Fitting a nanobody to a peptidyl-prolyl cis-trans isomerase

The site on this eukaryotic peptidyl-prolyl cis-trans isomerase poses a mixed chemical problem. A largely nonpolar pocket lies beside loops bearing arginine, lysine and aspartate. Burying nonpolar surface is generally favorable, whereas taking water away from a charge is costly, and a binder must cover both kinds of surface. Every structure and outcome below comes from a structure prediction model, not from a binding measurement.

Target sequence: MSQVRASHLLIKHRGSRRPASRLSDNITRSKEEAIEILLGLRAKIVAGEARFEDLSVQYSDCSSGSRGGDLGPFGRGMMQKPFEDATYALQVGELSGVVDTDSGVHVILRTA

Starting nanobody: EVQLVESGGGLVQAGGSLRLSCVASGITDDLEYAAWYRQPPGNERDWVATIRSSERYYADSVKGRFTVSRDNAKNTLYLQMNSLEPEDTATYYCWDALEMIWGQGTLVTVSS

Modelled complex:
């Protein structure tokens, strides 16, 4: 029943359930290409070379990207299961590895 | 662009019933991961009910009174609300977990 708060950065690919976003009406990159992009962005965040929020605005295929990736608080049952499980396994302030869902590939930052 | 539109709200006396609808547009798949939330006046959004694949989950406060269901042919999520109480007064929002988007809401007012 406890809630968490997280932000995420989503890179969709042609295999995503809905391969379109605020950034593109037809996403054609492969899943492998999406993972490579996401890992590159993650590396910049970890190195302190870019802010998560700024990269989310610029690159995230989720509508939350326009809000720096912020999803607000949520409990179990709200998100797709792999996303939920990954978020609950993070400590506050921790950044996930690549999380794969029907939406695409994500990096998750737990903020509370 | 995926959009969610809620309808069916209104004024109802305590003990009454309402059925809310959430119609999804811009999708080519089912509302497989969707939920209802509500925001009472002056409060934060509270979870109400979730459909996740074939499973349905309910907040304790609505168990036995509310039923979530889905009509995939119409891309519509429903919330059947029975035995309504004044405490159920809120704006009710539909949520899609694939796009992580909210509808604009439909107001339910339950008078004593």
């Amino acid at each position: 029943m406890s809630q968490v708060r997280a932000s995420h950065l989503l890179i969709k690919h042609r295999g995503s359930r809905r391969p379109a976003s605020r950034l593109s009406d037809n996403i054609t990159r492969s899943k492998e290409e999406a993972i490579e992009i996401l890992l590159g962005l993650r590396a910049k965040i970890v190195a302190g070379e870019a802010r998560f929020e700024d990269l989310s605005v610029q690159y995230s295929d989720c509508s939350s990207g326009s809000r720096g990736g912020d999803l607000g608080p949520f409990g179990r049952g709200m998100m797709q299961k792999p996303f939920e499980d990954a978020t609950y396994a993070l400590q506050v302030g921790e950044l996930s590895g690549v999380v794969d869902t029907d939406s695409g590939v994500h990096v998750i930052l737990r903020t509370a | 662009e995926v959009q969610l539109v809620e309808s069916g709200g209104g004024l109802v006396q305590a003990g009454g019933s309402l059925r809310l609808s959430c119609v999804a547009s811009g999708i080519t798949d089912d509302l497989e991961y969707a939920a209802w939330y509500r925001q009472p006046p002056g409060n934060e959004r509270d979870w109400v009910a979730t459909i996740r694949s074939s499973e349905r989950y309910y907040a304790d406060s609505v168990k036995g009174r509310f039923t979530v269901s889905r009509d995939n042919a119409k891309n519509t999520l429903y919330l059947q609300m029975n035995s309504l109480e004044p405490e159920d007064t809120a704006t009710y929002y539909c949520w899609d977990a694939l796009e992580m988007i909210w509808g604009q809401g439909t107001l339910v007012t339950v008078s004593s």

Residues are numbered sequentially along each chain, without an antibody numbering scheme. At the start, the binder's CDR3 puts Met100 in the pocket and lays Trp95 against target Met78 and Met79, while acidic residues in CDR1 and CDR3 meet target Lys12, Arg17 and Arg18. Each mutant is made from, and compared with, the best design so far, called the baseline.

1. Asp29Ala in CDR1, with Asp96Lys and Leu98Phe in CDR3, ranks far worse, so the starting design remains the baseline. There, both aspartates pair with target Arg18, and Asp29 also with target Arg17. The mutant cannot be placed reliably. Removing two acids and adding a lysine beside arginines plausibly hurts, but the three effects cannot be separated.

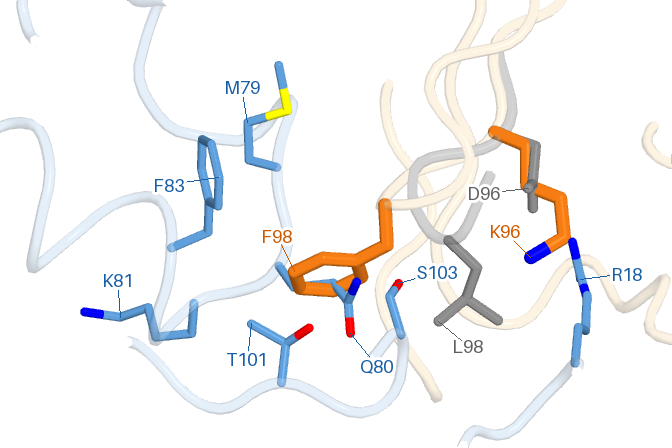
Leu98Phe and Asp96Lys are overlaid on the baseline pose near target Arg18, Gln80 and Ser103, with old side chains gray, new ones orange and target residues blue. Dashes in these pictures mark polar contacts in a single prediction; the description keeps to bonds found in a majority of the models.

2. With Asp96Glu and Met100Pro, predicted binding is much weaker, and neither is kept. Binder Met100 normally touches target His8, Cys62, Leu71, Met79 and Phe83; the mutant yields no dependable complex. Glutamate preserves the charge facing target Arg18, so suspicion falls on proline, which is short and constrains the backbone.

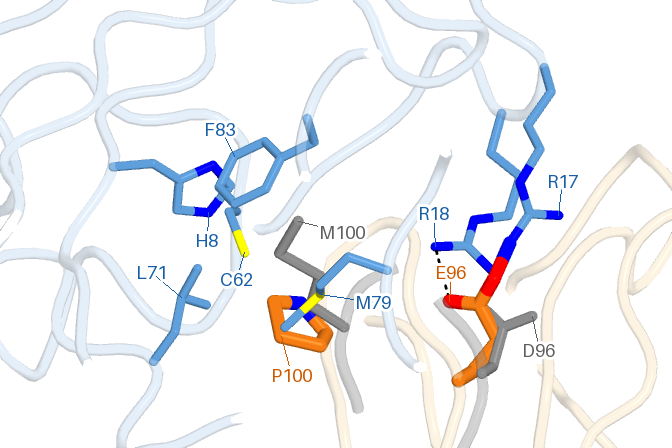
Met100Pro and Asp96Glu are shown with target His8, Arg18, Met79 and Phe83.

3. Ala34Val with Met100Leu ranks about the same, leaving the baseline unchanged. Binder position 34 has no consistent target contact in either form. Leu100 retains target Cys62, Leu71 and Met79 but misses His8 and Phe83, suggesting that the pocket tolerates another nonpolar shape.

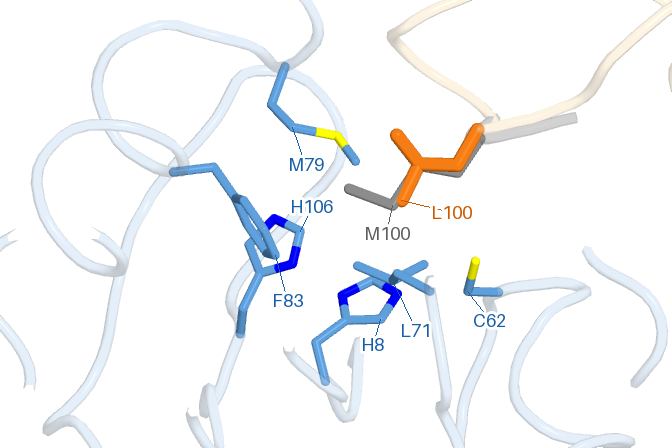
Met100Leu is shown among target His8, Cys62, Leu71, Met79 and Phe83.

4. Tyr33Thr, Arg52Gly and Leu98Val are strongly disfavored by the calculation and are discarded. In the baseline, Tyr33 rests on target Gln80, Arg52 of CDR2 bonds to target Glu84 and the Met79 backbone, and Leu98 touches target Arg17, Arg18 and Asp102. All three side chains shrink, probably removing too much support, and no reliable pose emerges.

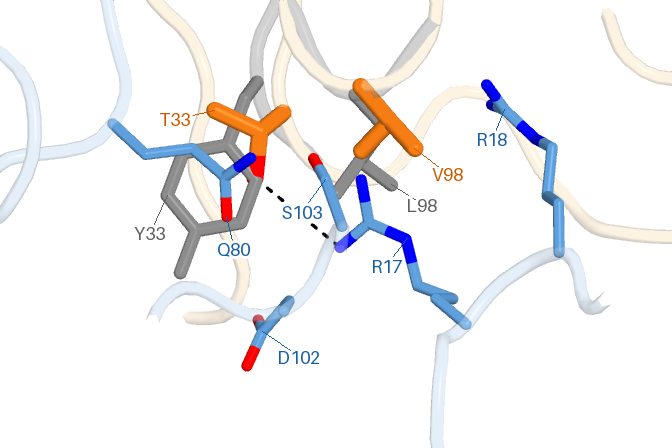
Leu98Val and Tyr33Thr appear with target Arg17, Arg18, Gln80 and Asp102.

5. Glu32Pro in CDR1 ranks better and becomes the baseline. Glu32 forms a salt bridge with target Arg17, which proline only grazes, and binder Asp29 also stops resting on target Arg18. These are both losses, so the contacts do not explain the gain.

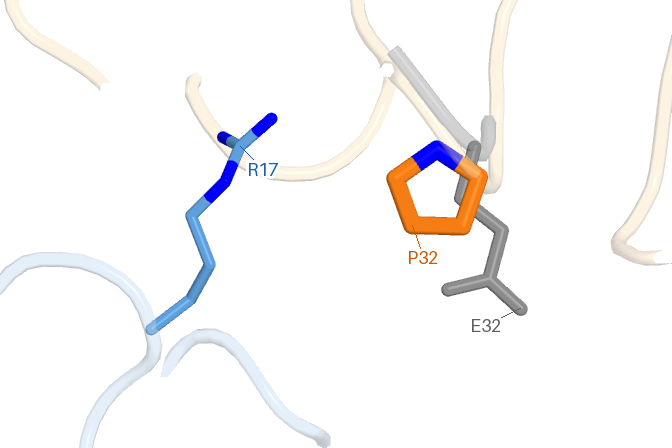
Glu32Pro is shown beside target Arg17.

6. Asp29Tyr with Met100Phe gives stronger predicted binding, and both are carried forward. Tyr29 gives up the salt bridge to target Arg17 and finds no steady partner here. Phe100 keeps the methionine's pocket contacts and adds target His106, while the backbone of binder Ala97 gains a hydrogen bond to target Gln80. A ring plausibly suits a pocket lined with histidine and phenylalanine, although its contribution is not isolated.

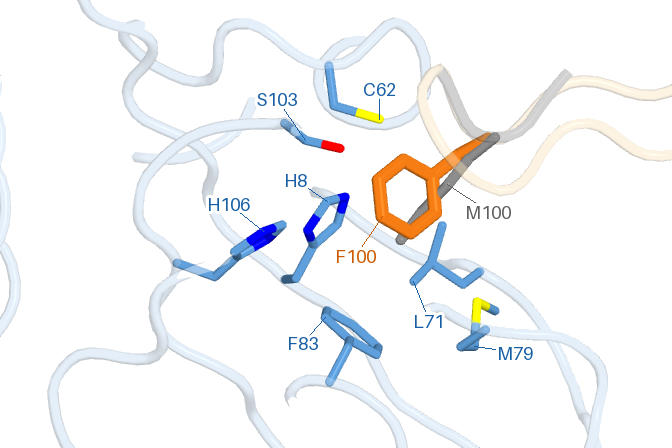
Met100Phe is shown among target His8, Leu71, Met79, Phe83 and His106.

7. Tyr33Ser with Glu99Gln greatly underperforms in silico, and the baseline stands. Binder Tyr33 by now touches target Gln80 and hydrogen-bonds to target Asp102, while Glu99 forms salt bridges with target Lys12 and Arg18. The mutant has no trustworthy pose. Serine lacks the reach and glutamine the charge, so either could be responsible.

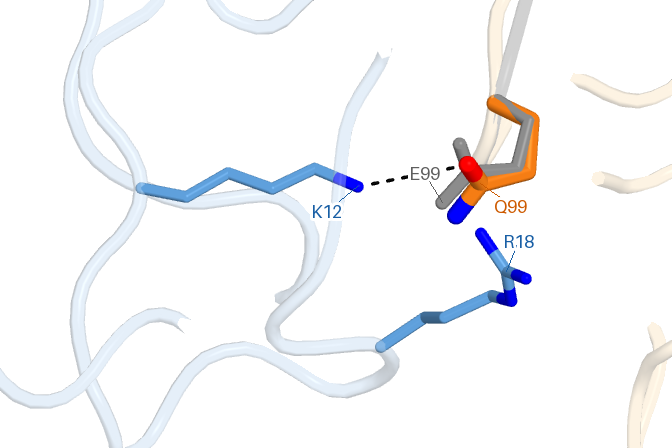
Glu99Gln appears with target Lys12 and Arg18.

8. Ile27Leu with Phe100Ile ranks worse and is set aside. Binder residue 27 loosens its contact with target Arg18. Ile100 loses target His8, Phe83 and His106, and the bond from binder Ala97 to target Gln80 disappears. New backbone hydrogen bonds from binder residues 99 and 100 to target Ser63 apparently fail to compensate, consistent with a ring filling the pocket better.

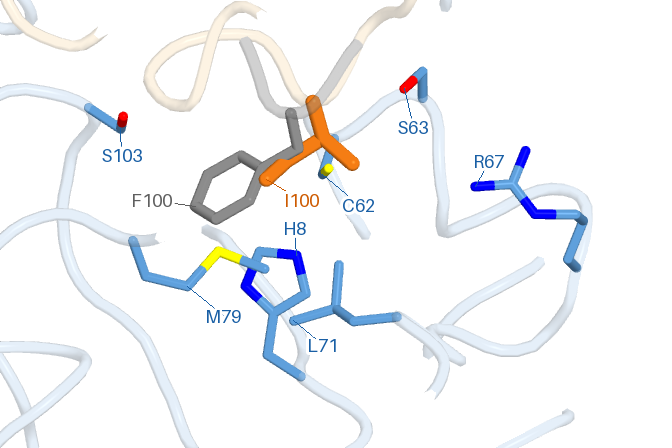
Phe100Ile is shown with target His8, Cys62, Ser63, Leu71 and Met79.

9. Thr50Ser and Leu98Arg make predicted binding much weaker, and both are dropped. Ser50 loses threonine's hydrogen bond to the target Gly77 backbone. Arg98 gains a salt bridge with target Asp102, but it approaches the like charge of target Arg17, and binder Tyr33 loses its hold on that aspartate. A new ion pair may thus cost more in its surroundings than it earns.

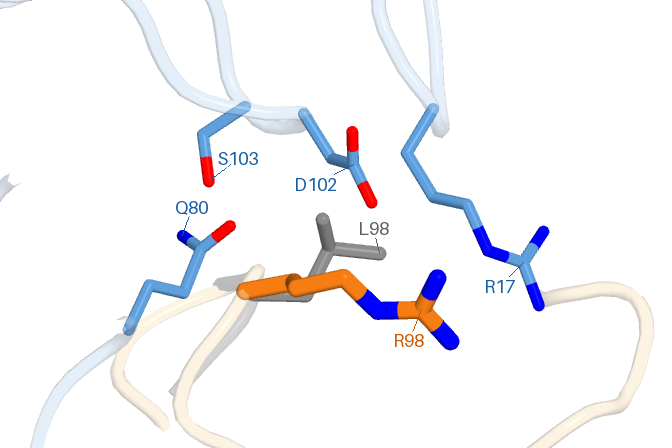
Leu98Arg is shown among target Arg17, Gln80, Asp102 and Ser103.

10. Leu98Asp, Glu99Ser and Ile101Leu rank far worse and are not retained. The model finds no convincing placement. Binder Ile101 only brushes target Ser63, so the likelier causes are the loss of Glu99's salt bridges and an acid at position 98, where leucine lay against target Asp102.

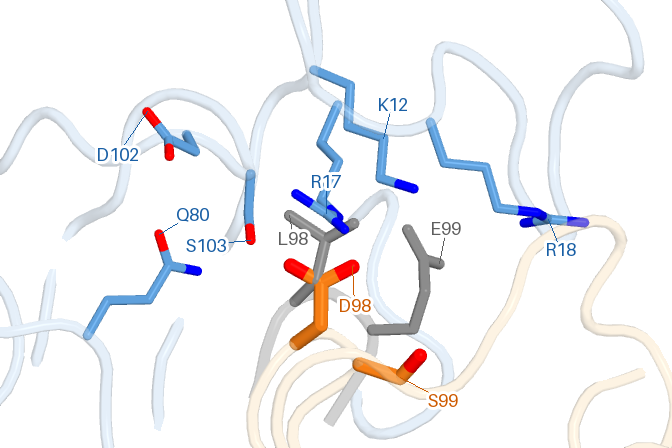
Leu98Asp and Glu99Ser appear with target Lys12, Arg17, Arg18 and Asp102.

11. Pro32Phe with Glu99Phe is heavily disfavored by the calculation, so the baseline holds. Phe32 gains packing against target Arg17. Phe99 still lies against target Arg18, but the salt bridges to it and to target Lys12 are gone. Packing seems a poor substitute for charge here.

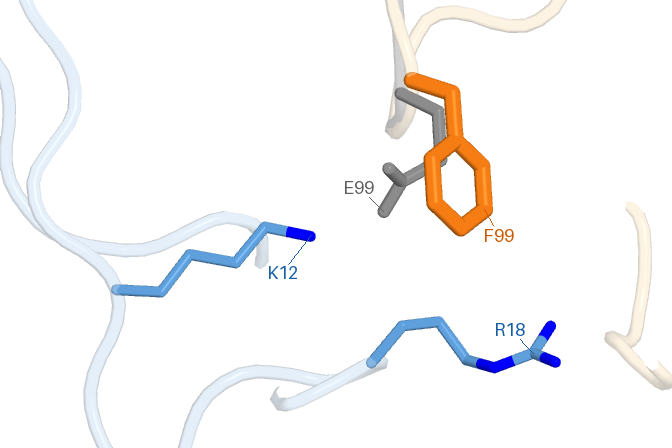
Glu99Phe is shown beside target Lys12 and Arg18.

12. Ile27Val, Leu98Ile and Glu99Pro underperform by a wide margin in silico and are discarded. Baseline Ile27 touches target Arg18, and the Leu98 backbone bonds to target Ser103; the mutant's pose is too uncertain to compare. Proline removes the charge at position 99 and may distort that neighboring backbone, so little can be concluded about the two milder replacements.

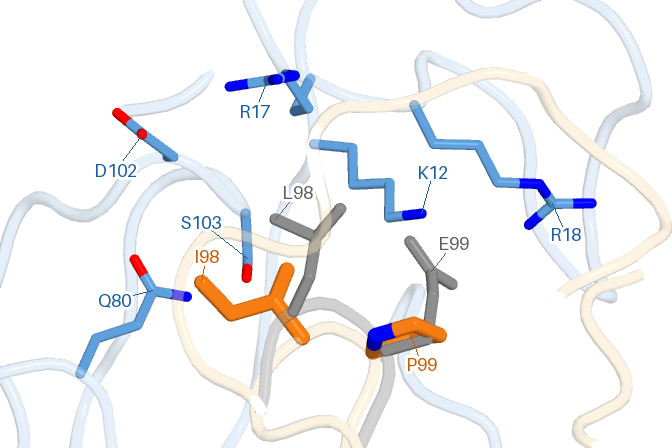
Leu98Ile and Glu99Pro are overlaid on the baseline pose near target Lys12, Arg18, Asp102 and Ser103.

13. Pro32Asp, Tyr33Phe and Leu98Tyr are favored by the calculation and form the new baseline. Asp32 makes a salt bridge with target Arg17, while binder Asp30 trades its own bridge to that arginine for a backbone hydrogen bond. Phe33 leaves target Asp102, keeps Gln80 and picks up Met79, which binder Ala97 releases. Tyr98 adds target Gln80, still touching Arg17 and Asp102 and keeping its backbone bond to Ser103. The gain belongs to the three together.

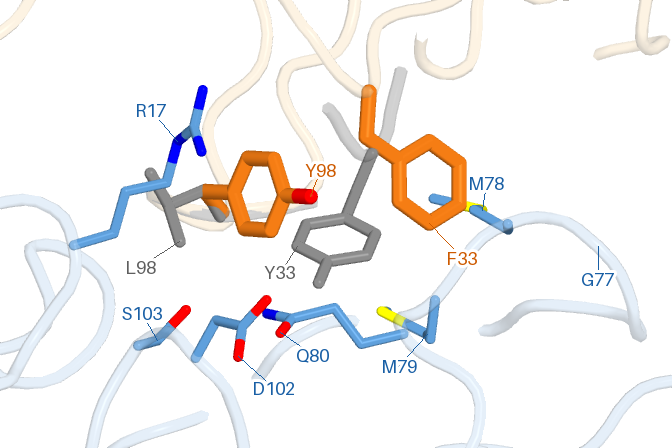
Leu98Tyr and Tyr33Phe appear with target Arg17, Met79, Gln80 and Asp102.

14. For Asp30Gln with Trp95Phe, predicted binding is far weaker, and neither is adopted. Gln30 loses the backbone bond to target Arg17. Phe95 still covers target Met78 and Met79 but lacks the indole NH that bonds to the Met78 backbone. Either lost hydrogen bond could matter, as could the smaller ring.

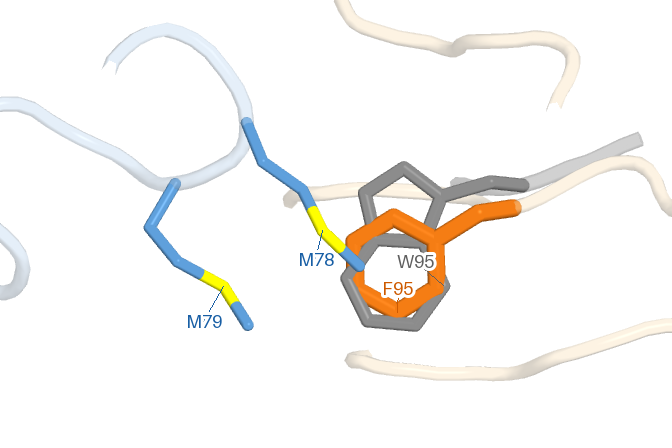
Trp95Phe is shown with target Met78 and Met79.

15. Phe33Leu alone ranks worse, so phenylalanine stays. Leucine keeps the contact with target Gln80 but no longer reaches target Met79. Both side chains are nonpolar, which suggests that the ring's size and flat shape make the difference.

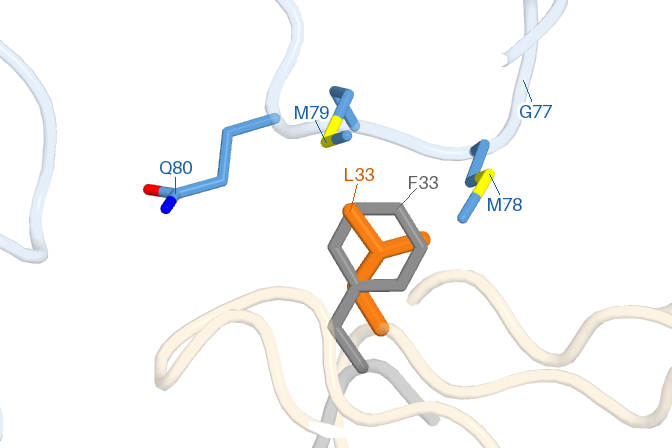
Phe33Leu appears beside target Gly77, Met78, Met79 and Gln80.

16. Trp95Lys, Phe100Asn and Ile101His rank far worse and are rejected. No credible complex is obtained. In the baseline, Trp95 covers the target's two methionines, Phe100 fills the pocket and Ile101 is peripheral. Lysine and asparagine would probably shed water on these nonpolar surfaces with little in return.

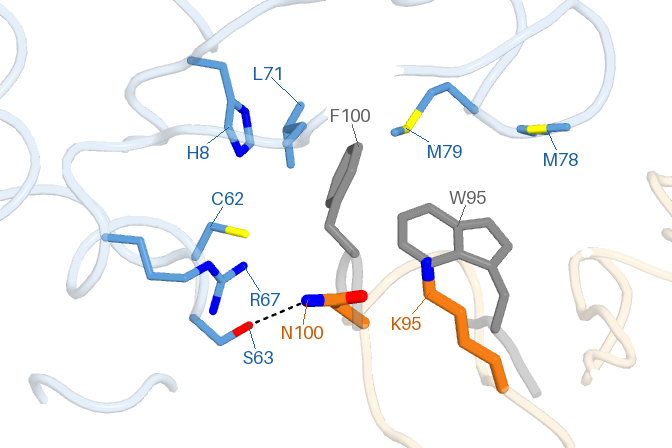
Phe100Asn and Trp95Lys are shown with target His8, Leu71, Met78 and Met79.

17. Glu99Gln by itself makes predicted binding much weaker, and glutamate is retained. Glutamine still lies against target Arg18, but the salt bridges with target Lys12 and Arg18 vanish, as does the backbone bond from binder Asp30 to target Arg17. Because size hardly changes, this is the clearest evidence that the charge matters.

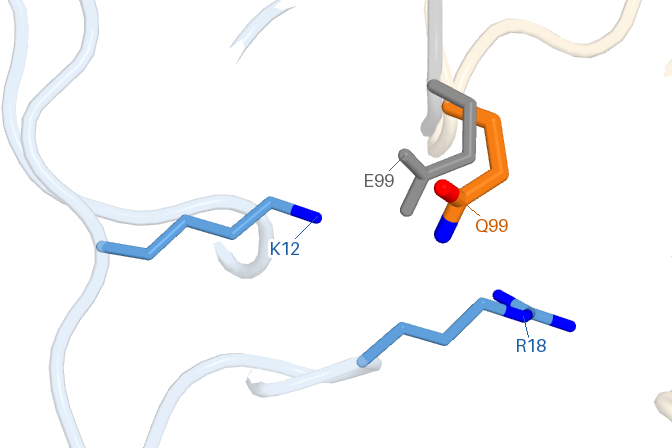
Glu99Gln is drawn next to target Lys12 and Arg18.

18. Ser53Gly, Ser54Gly and Tyr57Glu leave predicted binding essentially unchanged and are not carried forward. None of these CDR2 positions holds a lasting contact with the target before or after, which fits the neutral result.

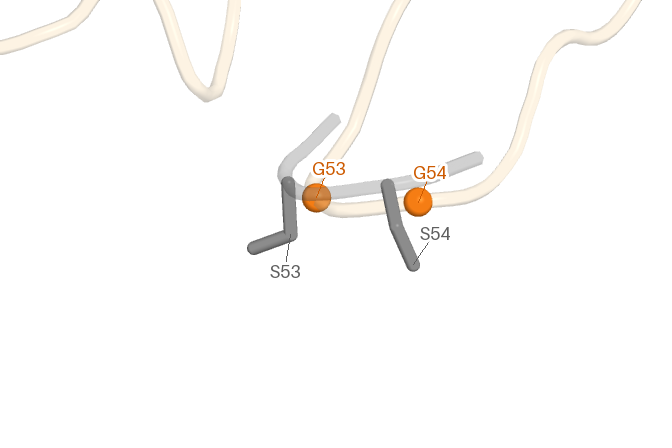
Ser53Gly and Ser54Gly are shown with no target residue near enough to draw.

19. Asp32Tyr with Tyr98Trp is strongly disfavored by the calculation, and the baseline stands. Trp98 keeps the same target partners as tyrosine. Tyr32, however, loses the salt bridge to target Arg17, and binder Asp30 loses its bond there too. That may contribute, but uncharged proline outperformed glutamate at position 32, so charge alone is a doubtful explanation; the bulk of either new ring may also count.

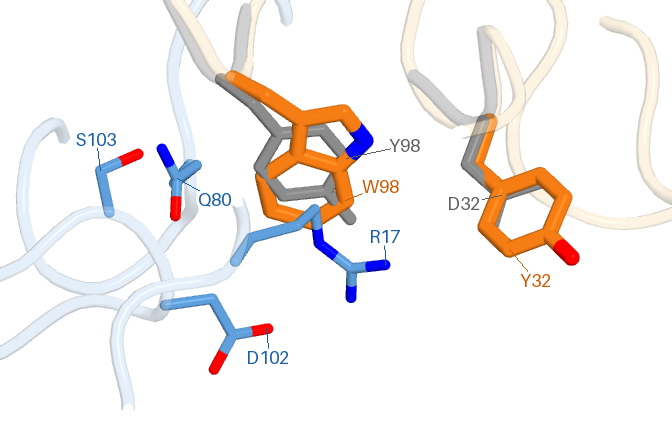
Tyr98Trp and Asp32Tyr appear with target Arg17, Gln80, Asp102 and Ser103.

The best design overall is mutant 13, which ranks far better than the start and has a confidently predicted interface. Its net replacements are Asp29Tyr, Glu32Asp, Tyr33Phe, Leu98Tyr and Met100Phe. In this complex, binder Tyr29 and Val2 both rest against target Arg18.

Final nanobody: EVQLVESGGGLVQAGGSLRLSCVASGITYDLDFAAWYRQPPGNERDWVATIRSSERYYADSVKGRFTVSRDNAKNTLYLQMNSLEPEDTATYYCWDAYEFIWGQGTLVTVSS

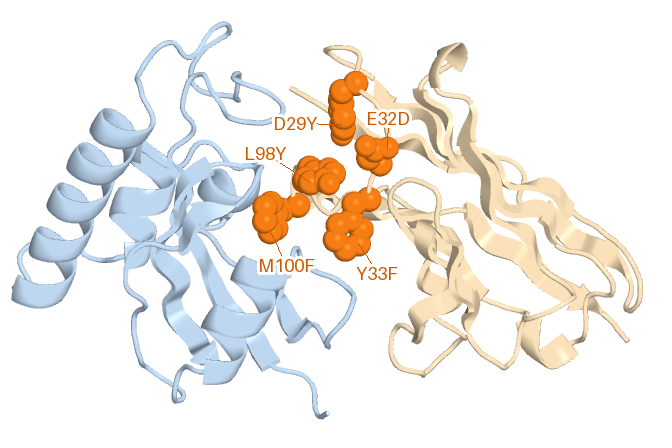
The whole final complex shows the target in pale blue and the binder in pale orange, with side chains that differ from the start as orange spheres.

The predictions favor a binder whose CDR3 sets a negative charge directly beside a nonpolar anchor. Position 99 calls for glutamate, facing target Lys12 and Arg18. Position 100 calls for a hydrophobic side chain, with phenylalanine reaching the most pocket residues among those tried. At position 33, phenylalanine is preferred to leucine against target Met79 and Gln80. On the less direct evidence of combined replacements, the predictions also favor tryptophan at 95 over the target's methionines, tyrosine at 98 and aspartate at 32.

The calculation disfavors neutralizing binder position 99, even with a residue of the same shape. It also disfavors combinations that put proline or a polar residue in the pocket, a charge of either sign at 98, or a small side chain at 33. Binder positions 53, 54 and 57 appear tolerant, but the replacements tried there bring no predicted gain.